Designing a minibinder against a RodZ-like C-terminal domain

The binder covered a patch of strands and neighbouring loops on the cytoskeleton protein RodZ-like C-terminal domain-containing protein from Roseomonas sp. TAS13. This surface combined a tryptophan and several aliphatic side chains with a number of arginines. All structures and effects on binding described here were computed, and none was measured.

Target sequence: MIKRQDGQGRIVLRAAPGPGEGSWVQIRAKGASRPLLSRLLRPGETYTVPAGEGMTLTTGKADALEIIVDGQTSPFLAGRTNVVRDIPLDPDRLRNPAPAGG

Starting binder, 80 residues: SLRVDVFRALKGEQEATPVLKIKGVKSKEQIYSALRKRLGSDAIKIIEELKKIPESELAGQMLEVKVNDNIFYFNLTAAQ

This is the structural model for those sequences.
């Protein structure tokens, strides 16, 4: 039986265009000691998060990164500027972050 | 040359705050010197971890170094 691949291609990371260095990103799978991805996204560059569960993202510069879920910018990073750690790469949590408890 | 921005988070914090910015880095020793000046003895463990990474692999990375209850992040950019 072919299972529906929830989250496949639904999350896109985009470094903000314009001047600056872009945003550093690290993606870790649950339980992994090494990241699956660790690189600088240069301004305007995108990365499509692969399908999977239990992944987290850490960005080195939150105000230079856009998390796009199903074609719409997630509000998760709004108002954050620098390093933000352990962001859940879950479309539902990114689309509707909890307003008081994160 | 490199530009190095350093941030710190305490265990349990989701956001890290700026600690140090170093521009025009041409050697890892310049990073070590700046860390010693800013962080004193806390720099010892950070420098030990940085020594494990070849200089040719630094540009474009974000490094994470844990020292006791602190987590340090290094944003490294190749700059001219």
């Amino acid at each position: 039986m072919i299972k529906r691949q929830d989250g496949q291609g639904r999350i896109v990371l985009r470094a903000a265009p314009g001047p600056g260095e872009g945003s550093w990103v690290q993606i870790r799978a649950k339980g992994a000691s090494r990241p699956l991805l660790s690189r600088l996204l240069r301004p305007g560059e995108t990365y499509t998060v692969p399908a999977g569960e239990g992944m987290t993202l850490t960005t080195g510069k939150a105000d230079a990164l856009e998390i796009i879920v199903d074609g719409q910018t997630s509000p998760f990073l709004a108002g954050r500027t620098n390093v933000v750690r352990d962001i859940p790469l879950d479309p539902d949590r990114l689309r509707n972050p909890a307003p008081a408890g994160g | 040359s490199l530009r190095v921005d350093v941030f710190r988070a305490l265990k349990g914090e989701q956001e890290a705050t700026p600690v140090l910015k170093i521009k025009g880095v041409k050697s890892k020793e310049q990073i070590y010197s700046a860390l010693r000046k800013r962080l004193g003895s806390d720099a010892i463990k950070i420098i030990e971890e940085l020594k494990k990474i070849p200089e040719s692999e630094l540009a474009g990375q974000m490094l994470e170094v844990k020292v006791n209850d602190n987590i340090f992040y290094f944003n490294l950019t190749a700059a001219q």

At the outset, the binder's third and fourth strands lay against the target's W24 and its neighbours, while a binder loop, residues 13 to 16, ran along the target's R80 to R85 stretch. Each step was compared with the baseline, the best design up to that point. Edits always refer to the binder.

1. F7L/A9G/L76H came out far behind in the prediction. In the first strand, L7 still touched target N82 and V83, while G9 gave up the alanine's faint contact with target R85. In the fourth strand, H76 kept the backbone hydrogen bond to target W24. Binder Y73 stopped resting against R85, and binder Q14 began to. These modest shifts did not explain so large a drop.

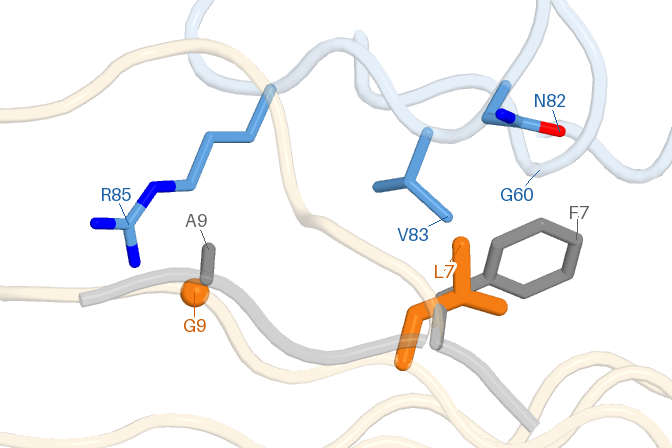
F7L and A9G near target N82, V83 and R85, with old side chains in gray, new ones in orange and target residues in blue. Throughout, dashed lines are the polar contacts of just the one model drawn; the text follows the consensus of the predictions, so the two can differ.

2. F7R was predicted to be strongly deleterious. The phenylalanine had lain against target N82 and V83, and with arginine in its place no reliable complex was obtained. A flexible, charged side chain was probably a poor substitute for a ring next to valine, especially near an arginine-rich loop.

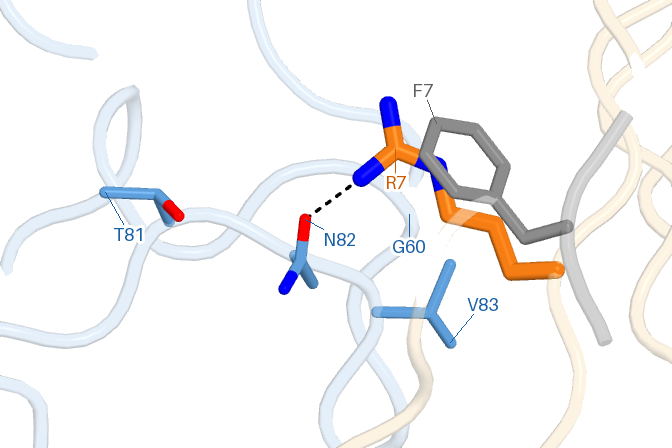
F7R beside target T81, N82 and V83.

3. Q61W/M62F/I71Y underperformed badly in silico. In the third strand, W61 lost the backbone hydrogen bond to target W24. F62 still met target W24, Q26 and T58, but traded T59 for G60 and lost the backbone bond to Q26. Binder G60 also came unpaired from target L40. Although Y71, in the fourth strand, made fuller contact with target R85, the bulky rings may together have pushed the third strand out of place.

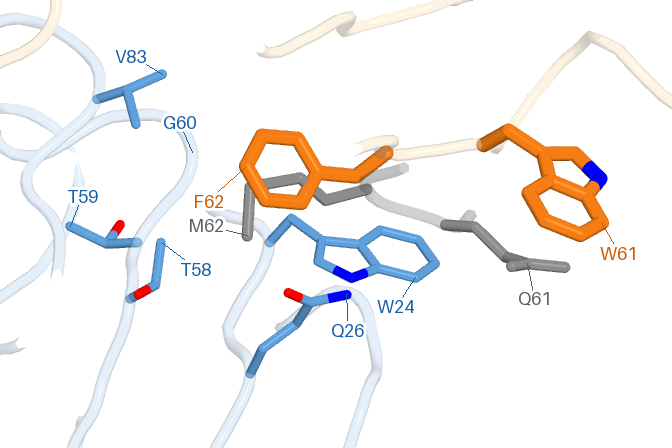
M62F and Q61W with target W24, Q26, T58, T59 and G60.

4. A16F was predicted to be neutral. This loop position kept its backbone pairing and contact with target V83, and the ring also reached R85. Binder E64 gained a salt bridge to R85, but binder K66 came close to that like charge, and binder E13 and Q14 lost some contacts. Gains and losses appeared to cancel, and the starting design remained the baseline.

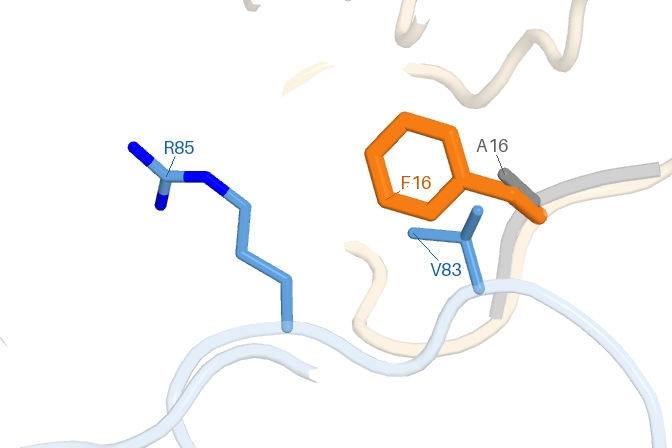
A16F next to target V83 and R85.

5. K23P came out ahead in the prediction and became the baseline. Neither residue at this second-strand position made lasting contact with the target, and elsewhere binder E15 merely lost its contact with target V84. The interface offered no explanation, though proline might have stiffened the binder locally.

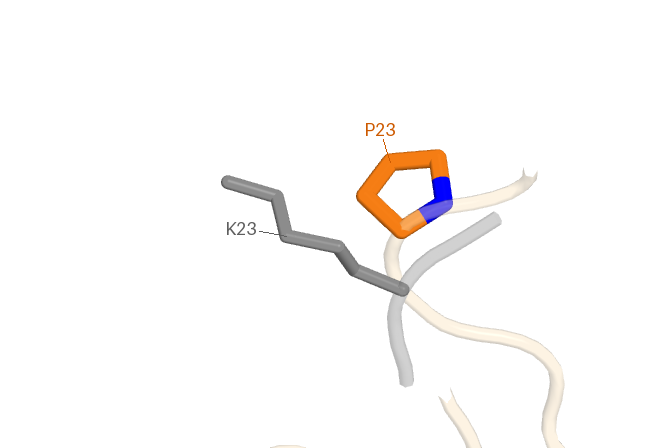
K23P, with no target residue near enough to be shown.

6. R3K/R38K/E64P was expected to reduce affinity sharply. Binder R3 had formed a salt bridge with target E21, and binder E64 another with target R28, while R38 sat in the first helix, off the interface. The variant could not be placed with confidence. Proline was the likeliest culprit, since it lacks the amide hydrogen used in strand pairing, but it was not tested alone.

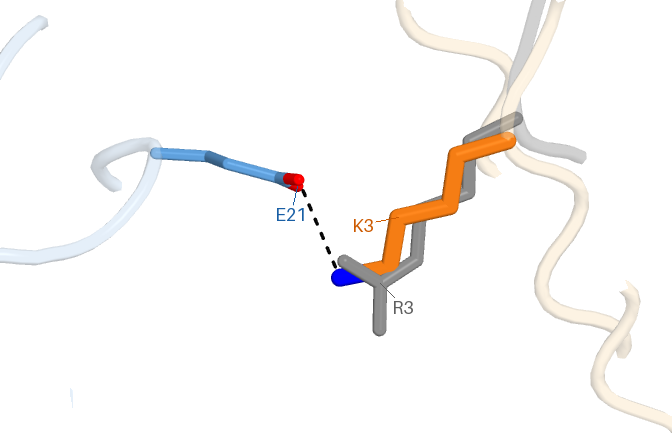
R3K opposite target E21.

7. R3K/I44V/I71T outperformed the baseline in silico, and all three edits were carried forward. K3 preserved the salt bridge to target E21, which suggested that lysine alone had not caused the previous result. V44, in the second helix, stayed clear of the target. Where isoleucine had only grazed target R85, T71 hydrogen-bonded to it, as did the backbone of binder L10, while binder Y73 lost its own bond there. A small hydroxyl side chain plausibly suited the arginine, though the credit could not be divided.

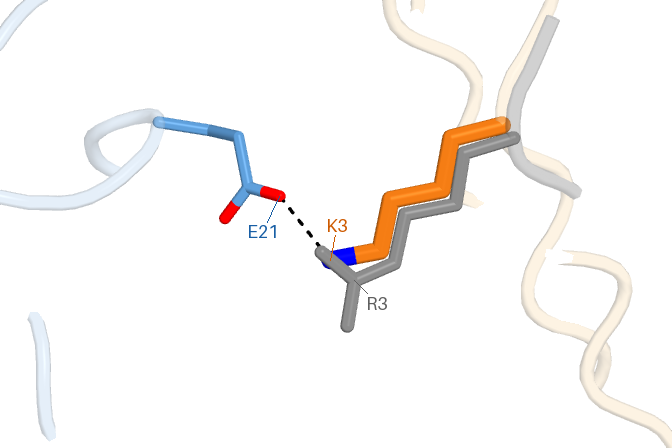
R3K and target E21.

8. E13K drew level with the baseline in the prediction and was not kept. Both residues hydrogen-bonded to target R85 through the backbone, which probably explained why this loop position tolerated a reversal of charge.

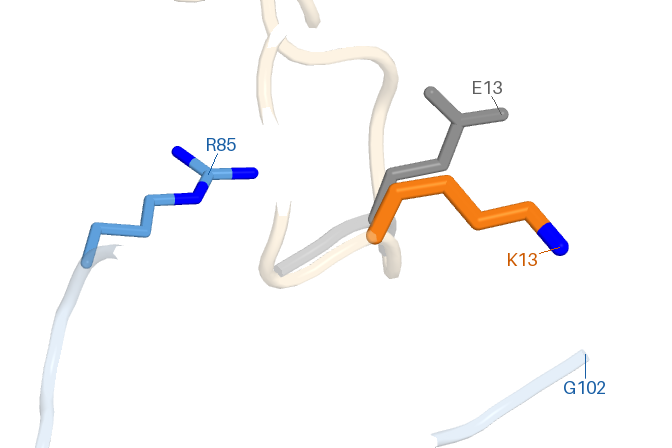
E13K with target R85 and G102.

9. F7K/P18E/M62E was predicted to be highly deleterious. Binder F7 had rested on target N82 and V83, P18 in the second strand had brushed N82, and M62 had nestled among target W24, Q26, T58 and T59. With all three charged, no trustworthy arrangement emerged. The cost of shielding charges from water was a likely cause, and F7K echoed F7R.

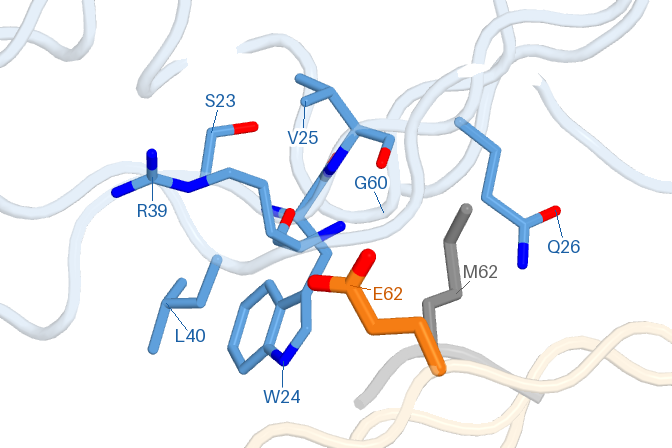
M62E, laid onto the earlier design's pose, near target W24, Q26 and L40.

10. L10R/E64P fell far behind in the prediction. In the loop, R10 retained the backbone bond to target R85. P64 lost the salt bridge to target R28 and only skimmed Q26. Binder Y73 regained a hydrogen bond to R85 but left target T58, and binder L76 lost its backbone bond to target W24. This spread of changes was consistent with proline distorting the sheet, although R10 might have contributed.

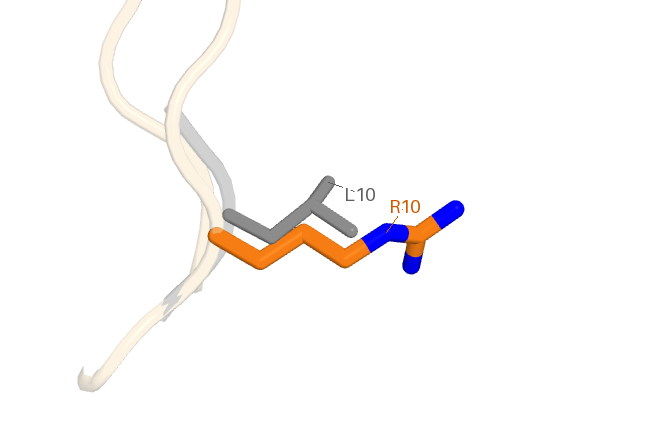
L10R, with no target residue within drawing range.

11. With E64A/L76F, affinity was expected to stay about the same, and the baseline stood. A64 gave up the salt bridge to target R28, while F76 maintained the backbone bond to target W24. Unless the phenylalanine compensated, that bridge was dispensable, pointing to proline itself as the trouble at position 64 in steps 6 and 10.

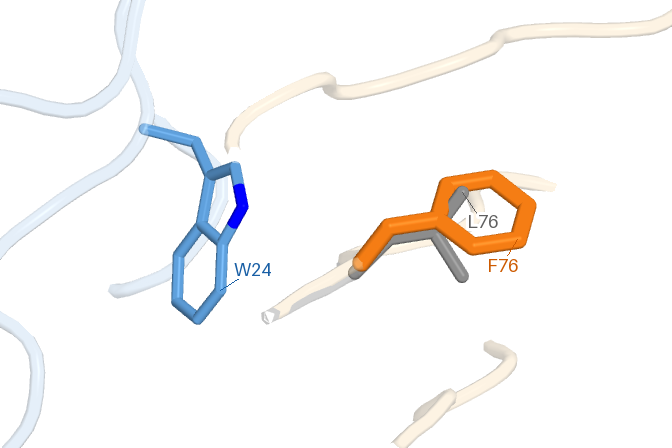
L76F beside target W24.

12. P18N/Q61N/T71E underperformed by a wide margin in silico. N18 lost the proline's slight contact with target N82. N61 no longer made the backbone bond to target W24 and only brushed W24 and S38, and binder T77 left target E21. E71 turned a hydrogen bond with target R85 into a salt bridge, which was evidently not enough. As in step 3, replacing Q61 coincided with a lost backbone bond.

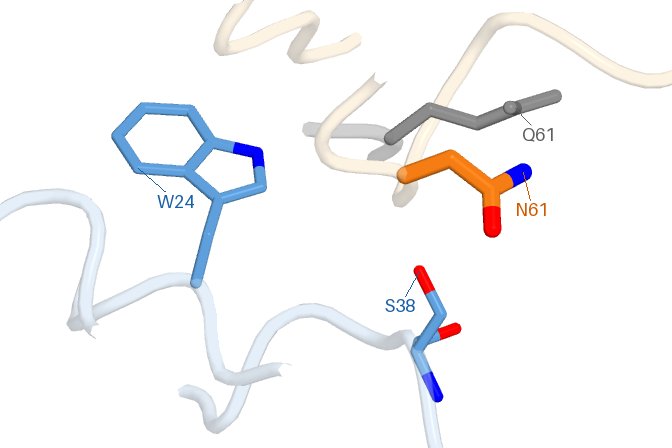
Q61N near target W24 and S38.

13. A16I/E64R was expected to weaken binding greatly. Binder A16 had paired with target V83 and binder E64 with target R28, but the variant yielded no dependable complex. R64 may have been repelled by R28. Since phenylalanine had fitted at position 16, any harm from isoleucine more likely came from its branching next to the backbone than from size.

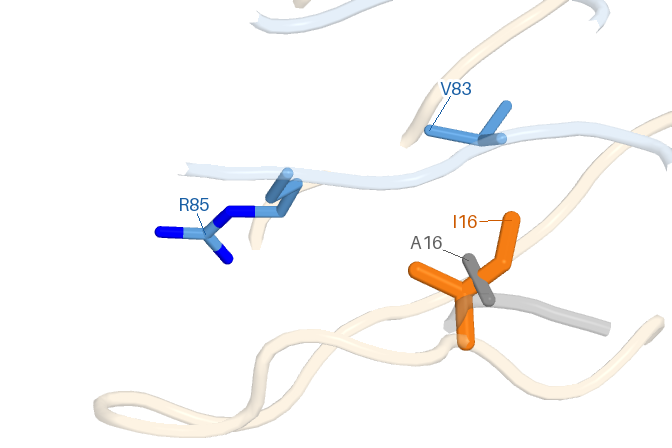
A16I with target V83 and R85.

14. Y73E/T77H, both in the fourth strand, came out well behind in the prediction, a large loss. H77 touched target E21 and W24, as the threonine had in the baseline. E73 stayed against target V83 and R85 and formed a salt bridge with R85, but no longer reached T58. Binder E64 also bridged to R85, while binder L10 and E13 lost their backbone bonds to it. The added charge may have drawn the arginine away from the binder's loop.

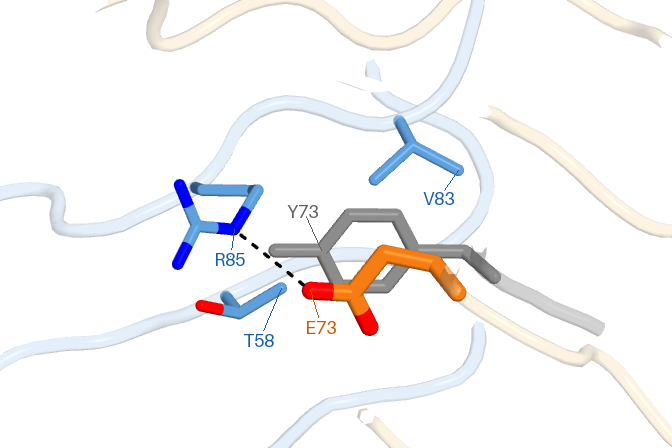
Y73E among target T58, V83 and R85.

15. E15Q/M62D was predicted to be severely deleterious. In the loop, Q15 exchanged the salt bridge with target R80 for hydrogen bonds to the backbone of target T81 and V83. D62 hydrogen-bonded to target Q26 and S38 but lost contact with T58 and T59. Contacts around target W24 rearranged, and binder K3 parted from target E21. Short, charged aspartate probably could not fill the space methionine had occupied, although E15Q might also have been costly.

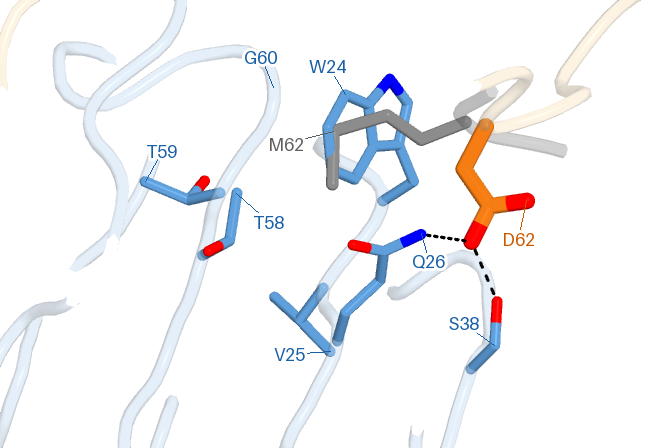
M62D with target W24, Q26, S38, T58 and T59.

16. G60D/T77F was expected to enhance affinity, and both edits were kept. In the third strand, D60 gave up the glycine's backbone pairing with target L40, but leaned against that leucine and formed a salt bridge with target R42. F77 stayed by target E21 and shifted from W24 to L40, while binder Y73 lost touch with target T58. An acid facing arginine and a ring against leucine were both sensible matches, but neither was tested separately.

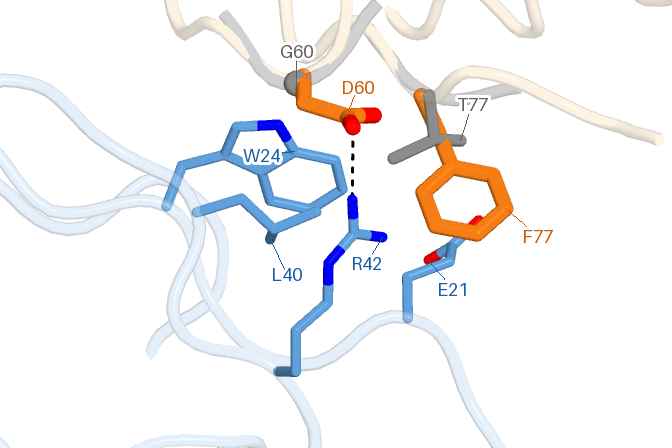
T77F and G60D with target E21, W24, L40 and R42.

This last design was the best overall. It carried R3K/K23P/I44V/G60D/I71T/T77F and came out far ahead of the start in the prediction, with a confidently modelled interface.

Final binder: SLKVDVFRALKGEQEATPVLKIPGVKSKEQIYSALRKRLGSDAVKIIEELKKIPESELADQMLEVKVNDNTFYFNLFAAQ

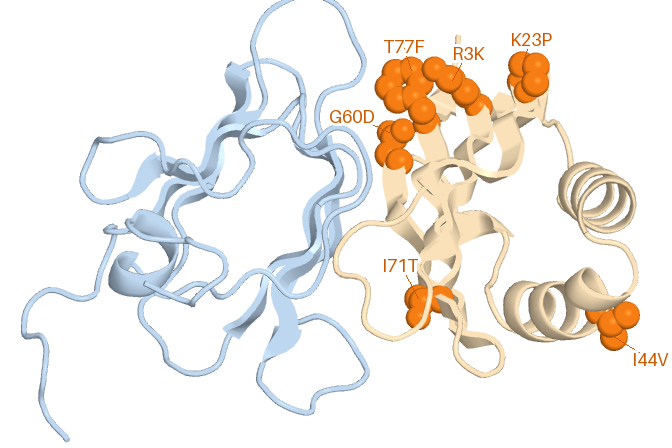
The final complex, with the target in pale blue, the binder in pale orange and side chains that differ from the start as orange spheres.

For this target, the predictions favored largely nonpolar side chains at the core of the interface: binder F7 against target N82 and V83, binder M62 among target W24, Q26, T58 and T59, and binder Y73 against target V83 and R85. They also favored keeping the backbone bonds from binder A16 to target V83, from binder L10, E13 and Q14 to target R85, and from binder Q61 and L76 to target W24.

Around that core, the preferred designs had a base at binder position 3 for target E21, acids at 15 and 60 for target R80 and R42, a small hydroxyl at 71 for target R85, and an aromatic ring at 77 for target L40. Proline at 23 was favored away from the interface. Most of these preferences rested on combined edits. The predictions argued against charge at binder positions 7, 62 and 73, replacement of Q61, and proline or arginine at 64, and they disfavored designs that gained a salt bridge to target R85 while losing backbone bonds and packing.